The target is a PqqD family protein from the TACK group.

Target sequence: MLRVLPKKTVKEQIEEEIGYLFDEETGYVYELNETACKIWILAKDGLTDEEIIKRMFQEYAVDKAILERDVKDFLEKLMKYRLVEVIR

Starting nanobody, numbered sequentially along the chain: EVQLQASGGGLVQAGGSLRLSCAASGSSITSYAMAWYRQSPGKERELVAKSYGRGAIYADSVKGRFTISNDAAKNTVDLQMNSLKPEDTAVYYCNALPIINMSSDEEGDDVWGQGTQVTVSS

Structure prediction before any mutation:
Amino acid sequence: MLRVLPKKTVKEQIEEEIGYLFDEETGYVYELNETACKIWILAKDGLTDEEIIKRMFQEYAVDKAILERDVKDFLEKLMKYRLVEVIR
Amino acid sequence: EVQLQASGGGLVQAGGSLRLSCAASGSSITSYAMAWYRQSPGKERELVAKSYGRGAIYADSVKGRFTISNDAAKNTVDLQMNSLKPEDTAVYYCNALPIINMSSDEEGDDVWGQGTQVTVSS
């Protein structure tokens, strides 16, 4: 069970099909596809990886195994790039 | 590979306006976070403005006076500079940093254009 919170130094611009995160500390900009944008929004609301998977599976006609992989991979990348803090 | 050419510099009186333009070739500016930096004599190069998607950030010293704008159709990024002050005198540089696609993990080095001199007289 994994819960993350965006760092204060990360700015965002999220649209329906694409989004951008800007890390003020490093200067890097990250592009998020539509699925990643939805995951990002739910993570900001405090949902765990399991809760995000459940919510998105209920809303979208997608393969659950693919969704589980995509959610976990994206959250792991957010941590890799130090864009979030892990919440206990 | 992107190539950048900055233009629009010159001499202007304090309080005046100037518009810098950075023309990109070889690749679309939509694949990059486009930025303007400047360097005054005796100082380090500093960020002036940076775009990310439809948003932008600005150095505190230029907020409200400068505006960065991207034109994907012309493949240009402009810096509109209003209410210019002598302390804005500097060589201005256009910069393109590849946007990191969260799906691919690809990273790249930024690319710099040649500088264009802006001189603001009192």

All structures and binding effects here are computed rather than measured, and may be mistaken.

Predicted binding after M102I, in CDR3, is about the same. The binder's Met102 lies against the target's Tyr30, Phe74, Lys77 and Tyr81. Isoleucine gives up Tyr30 and Lys77 but adds Leu32 and keeps the backbone hydrogen bond to Glu31, so another hydrophobic side chain seems to serve. The starting design remains the parent sequence.

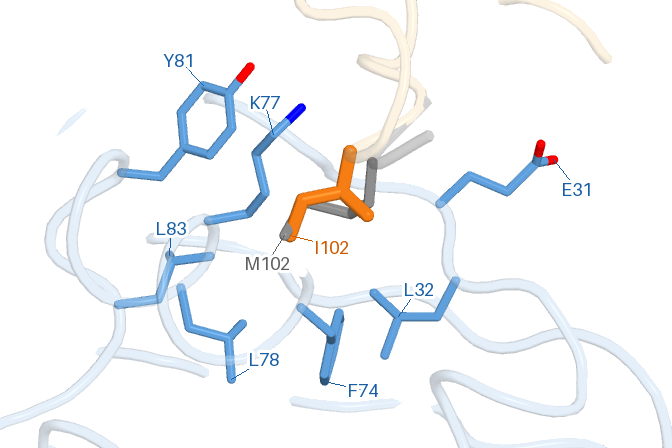
M102I near target Glu31, Leu32, Phe74 and Tyr81, with the old side chain gray, the new one orange and target residues blue. Only one of the repeated predictions is pictured each time, with dashes for its possible hydrogen bonds; the text counts only contacts that most of the models share.

Introduce Y52F in CDR2 with S103D in CDR3, and predicted binding improves. Without its hydroxyl, the ring at 52 leaves the target's Lys11 and Glu12 and meets Tyr20, keeping Gln13, Phe22 and Val29. Asp103 only grazes Asn33 and Lys77, where serine's backbone bonded to Lys77. The binder's Arg54 gains a backbone hydrogen bond to target Glu15. Neither swap can be credited alone, and both enter the parent sequence.

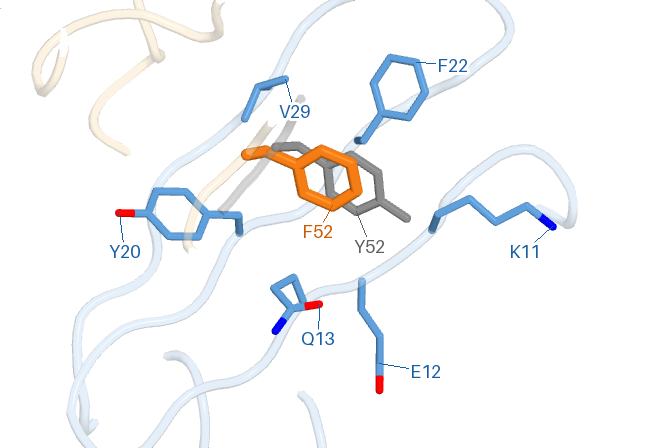
Y52F with target Lys11, Glu12, Gln13, Tyr20, Phe22 and Val29.

After F52I, the binder is expected to roughly match the parent sequence in affinity. Isoleucine loses the target's Gln13 but still covers Tyr20, Phe22 and Val29, suggesting that this greasy patch does not require a ring. The binder's Lys50 also loses its hydrogen bond to the target's Gly27 backbone. Phe52 stays.

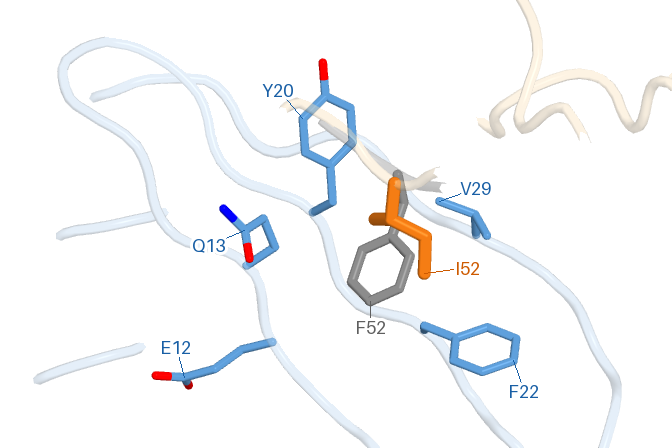
F52I with target Gln13, Tyr20, Phe22 and Val29.

R54K, in CDR2, is an affinity-enhancing change in the model. Both positive residues rest against the target's Glu15 and bond to it through their backbone, so local contacts do not explain the gain. A new hydrogen bond from the binder's Phe52 backbone to target Gln13 may contribute. Lys54 is carried forward.

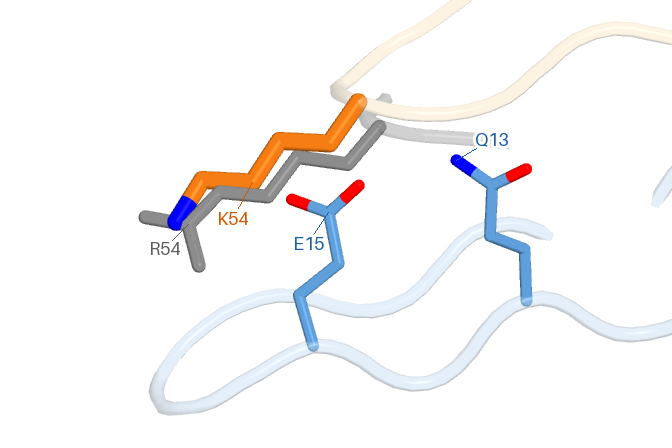
R54K with target Gln13 and Glu15.

Binding after D105R, in CDR3, is predicted to be weaker. Aspartate forms salt bridges with the target's Lys77 and Lys80 and a hydrogen bond with Tyr81, whereas arginine merely brushes Tyr81. A positive charge probably sits poorly beside two lysines. Asp105 stays.

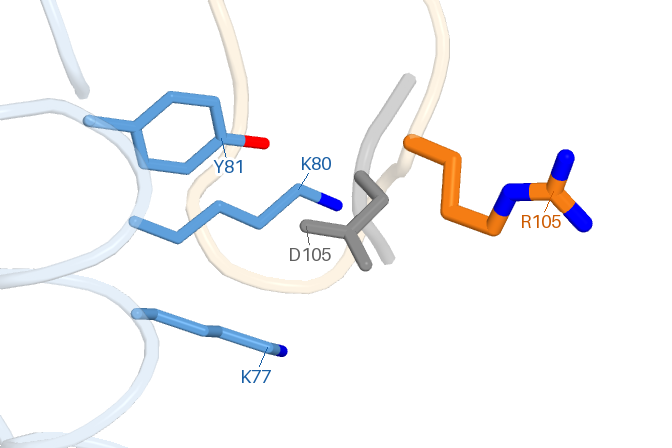
D105R with target Lys77, Lys80 and Tyr81.

Combine F52M and I57L, both in CDR2, and the prediction is a decline in binding. Met52 keeps the target's Tyr20 and Phe22 but loses Val29 and the backbone bond to Gln13. Leu57 retains Phe22 and adds Lys11. Poorer coverage of Val29 could matter, though the two effects cannot be separated. Neither swap is kept.

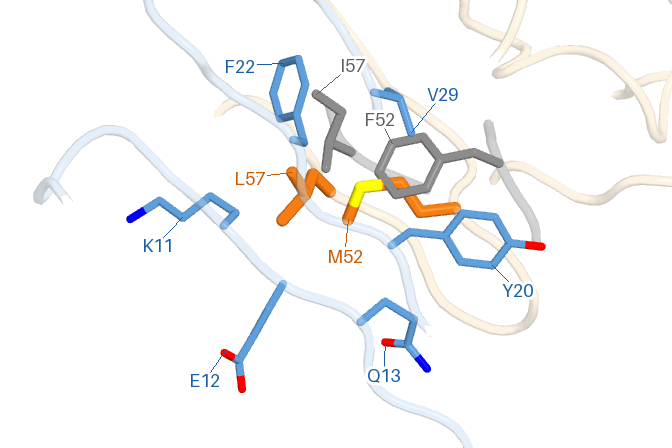
F52M and I57L with target Lys11, Gln13, Tyr20, Phe22 and Val29.

After G53T, in CDR2, the binder shows a large predicted loss in affinity. Glycine makes only faint contact with the target, while threonine presses against Tyr20 and hydrogen-bonds to it. The binder's neighbours suffer: Phe52 loses Tyr20 and its bond to Gln13, and Lys54 loses its bond to Glu15. The added side chain seems to displace the loop, and Gly53 stays.

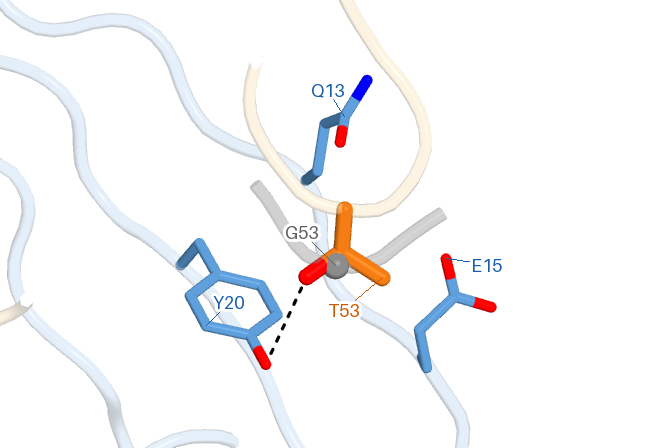
G53T with target Gln13, Glu15 and Tyr20.

M102G is computed to be a strongly affinity-reducing change. Methionine's packing against the target's Tyr30, Phe74, Lys77 and Tyr81 disappears, as do its backbone bonds, leaving a slight touch on Lys77. Glycine probably leaves the hydrophobic site empty and the loop looser. Met102 stays.

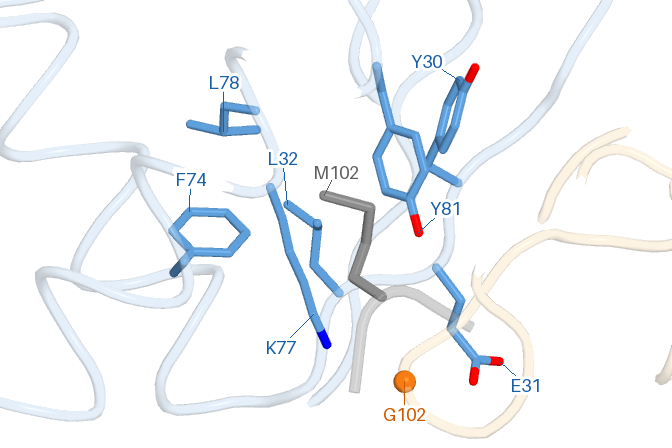
M102G with target Tyr30, Glu31, Phe74, Lys77 and Tyr81.

Modelled binding after I99F, in CDR3, is essentially unchanged. Phenylalanine keeps isoleucine's contacts with the target's Tyr20, Val29 and Glu31 but drops Tyr30. The surface appears to accept the larger group without rewarding it, and the parent sequence keeps Ile99.

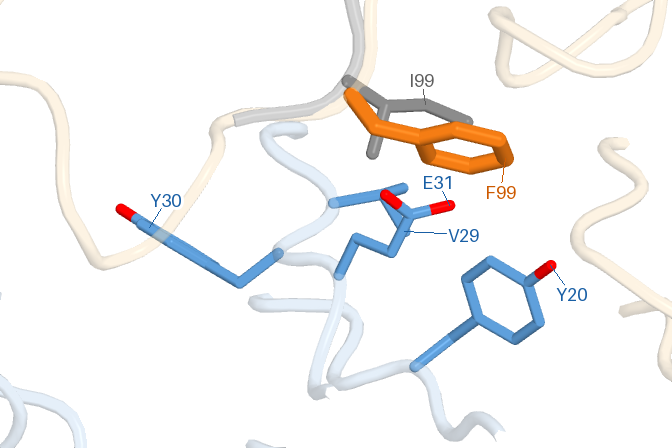
I99F with target Tyr20, Val29, Tyr30 and Glu31.

Introduce G53R and what you get is a steep decline in predicted binding. Like threonine, arginine gains packing and a hydrogen bond with the target's Tyr20, while the binder's Lys54 loses its bond to Glu15. Two very different side chains faring alike suggests that the loop needs glycine's small size or backbone freedom. Gly53 is retained.

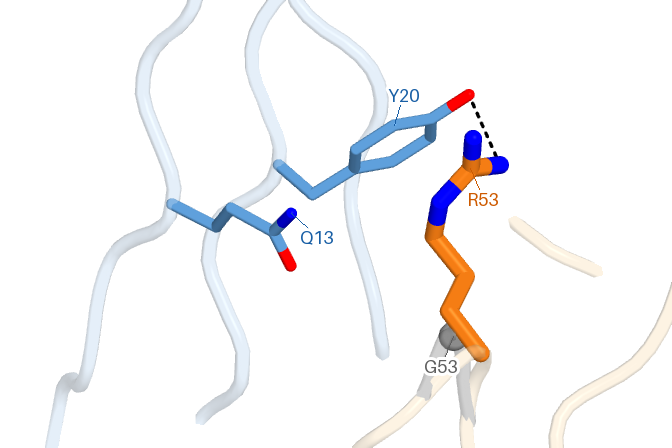
G53R with target Gln13 and Tyr20, the old binder overlaid on the new pose.

After M102I, now on the updated parent sequence, the binder again shows parity in predicted affinity. Isoleucine loses the target's Tyr30 and Lys77 but holds Phe74, Tyr81 and the backbone bond to Glu31, which may be the contacts that matter most here. Met102 remains.

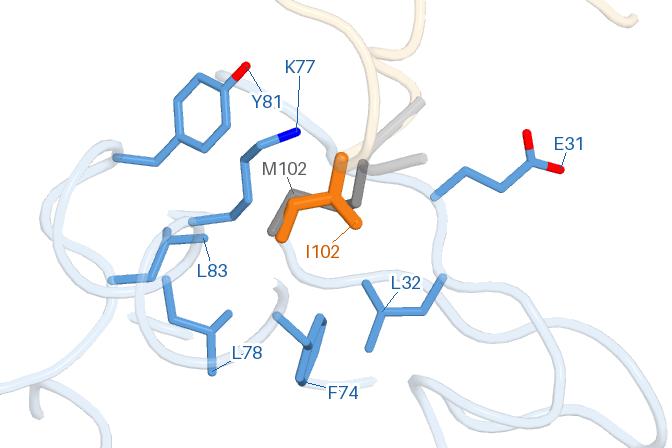
M102I with target Glu31, Phe74, Lys77 and Tyr81.

K54N is an affinity-reducing change in the prediction. Asparagine keeps lysine's contacts with the target's Glu15 and even adds a hydrogen bond, but the binder's Phe52 loses its bond to Gln13. Removing a positive charge near glutamate may also cost something, although charge cannot explain lysine's advantage over arginine. Lys54 stays.

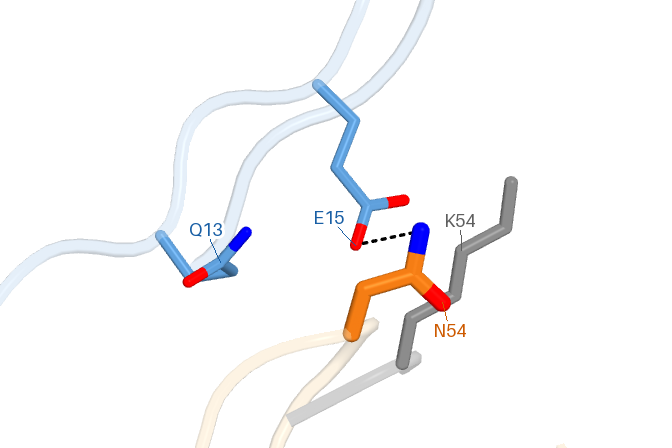
K54N with target Gln13 and Glu15.

Binding after K50F, in CDR2, is predicted to be much weaker. Phenylalanine keeps the target's Phe22 and gains Val29, but cannot make lysine's hydrogen bond to Gly27. That bond also vanished with F52I at no evident cost, so crowding may be the better explanation: the binder's Phe52 loses Val29 and its bond to Gln13. Lys50 stays.

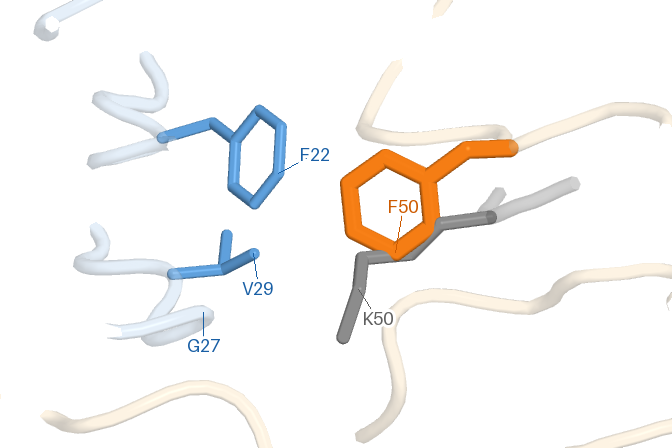
K50F with target Phe22, Gly27 and Val29.

Pair A33L in CDR1 with D105N, and computed binding falls sharply. Leu33 touches the target's Val29 as alanine did, but the binder's Lys50 loses Phe22 and Gly27. Neutral Asn105 forfeits both salt bridges and the bond to Tyr81. Lost charge would agree with D105R, though leucine's bulk could also be responsible. Both swaps are dropped.

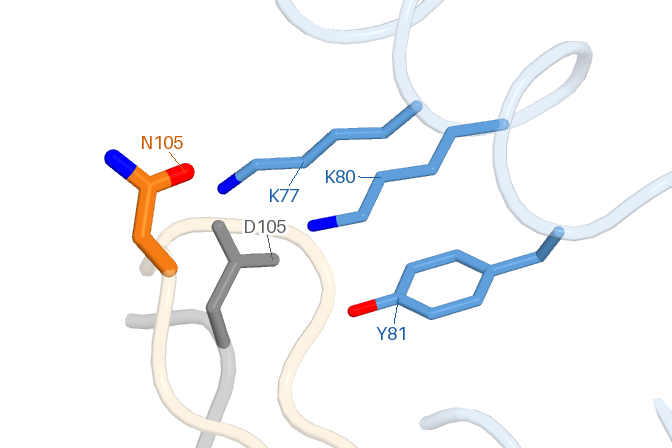
D105N with target Lys77, Lys80 and Tyr81.

After G55F, in CDR2, the binder shows a predicted gain in affinity over the parent sequence. Glycine only skims the target's Gln13 and Glu15, whereas phenylalanine lies across Lys11, Glu12, Gln13 and Phe22. This added packing seems to outweigh the loss of the binder's Ala33 contact with Val29 and of the hydrogen bonds from Lys50 and Phe52. The binder's Ile57 also reaches Glu24, and Asn101 bonds to Glu31. Phe55 is carried forward.

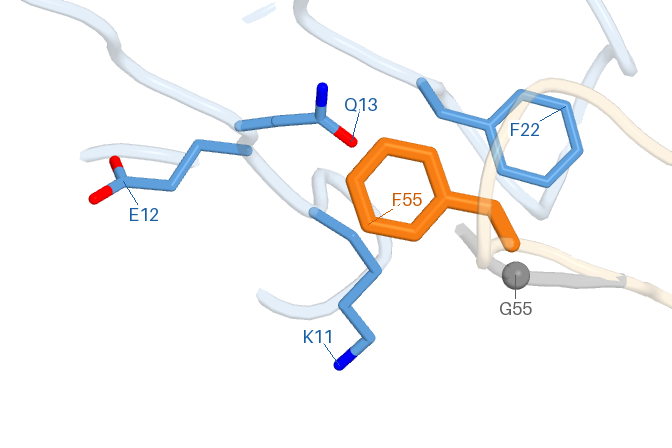
G55F with target Lys11, Glu12, Gln13 and Phe22, the old binder overlaid on the new pose.

K50R is an affinity-neutral change in the model. Lysine now simply rests against the target's Gly27, and arginine does the same, suggesting that either long, flexible, positive side chain fits. Lys50 remains.

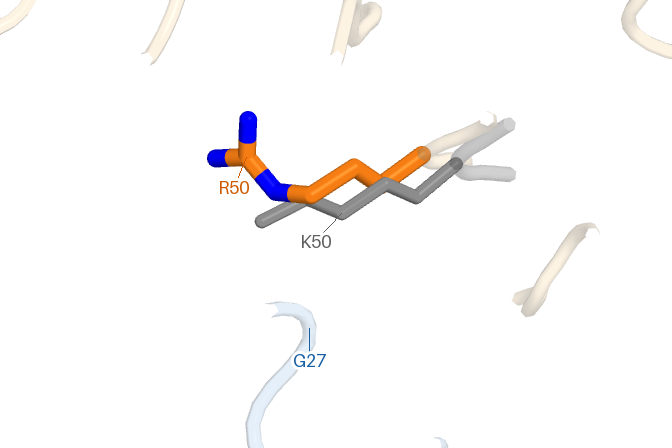
K50R with target Gly27.

Predicted binding after M102G, on the parent sequence carrying Phe55, is far weaker. Methionine here contacts the target's Tyr30, Glu31, Phe74, Lys77, Leu78 and Tyr81, while glycine keeps only a backbone bond to Lys77. The binder's Asp105 also loses its salt bridge to Lys80, so Met102 probably steadies the surrounding loop. It is retained.

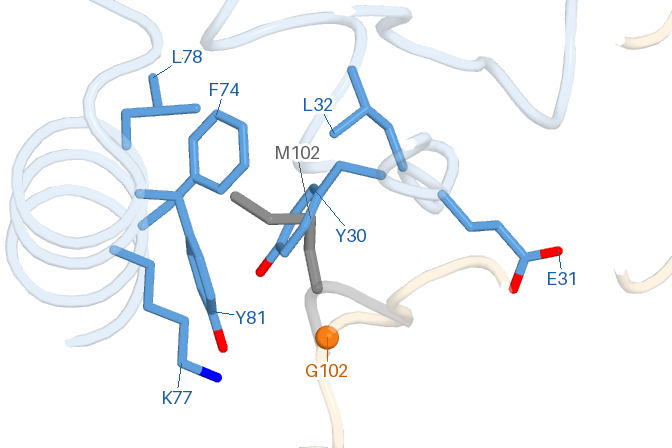
M102G with target Tyr30, Glu31, Phe74, Lys77, Leu78 and Tyr81.

The best design carries Y52F, R54K, G55F and S103D. Its modelled interface is confident, and it is predicted to bind far better than the start.

Final sequence: EVQLQASGGGLVQAGGSLRLSCAASGSSITSYAMAWYRQSPGKERELVAKSFGKFAIYADSVKGRFTISNDAAKNTVDLQMNSLKPEDTAVYYCNALPIINMDSDEEGDDVWGQGTQVTVSS

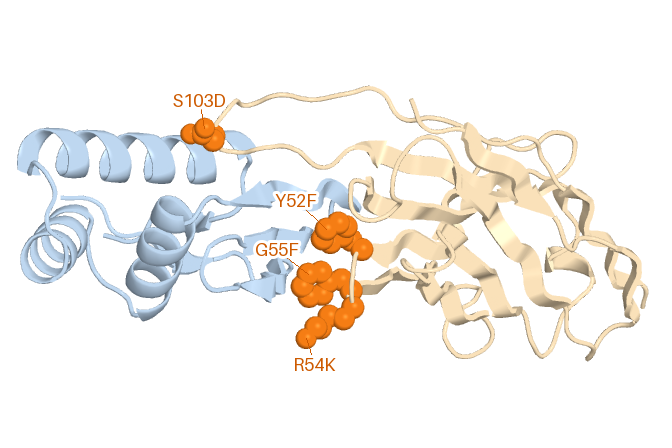
The final complex, with the target pale blue, the binder pale orange and side chains that differ from the start as orange spheres.

The predictions favor a binder that holds this target with two loops. In CDR3, the backbones of Ile100 and Met102 hydrogen-bond to the target's strand at Val29 and Glu31, while Leu97 and Ile100 cover Tyr28. Position 102 needs a substantial hydrophobic side chain, methionine or isoleucine, against the target's Phe74 and Tyr81. Position 99 accepts isoleucine or phenylalanine, and 105 favors aspartate facing the target's Lys77 and Lys80.

In CDR2, the predictions favor phenylalanine or isoleucine at 52 over the target's Tyr20 and Val29, glycine at 53, lysine at 54, and phenylalanine at 55 against Lys11 through Gln13 and Phe22. Lysine or arginine suits 50. They argue against glycine at 102, a positive charge at 105, phenylalanine at 50, and side chains at 53, where a new hydrogen bond comes at the expense of neighbouring contacts.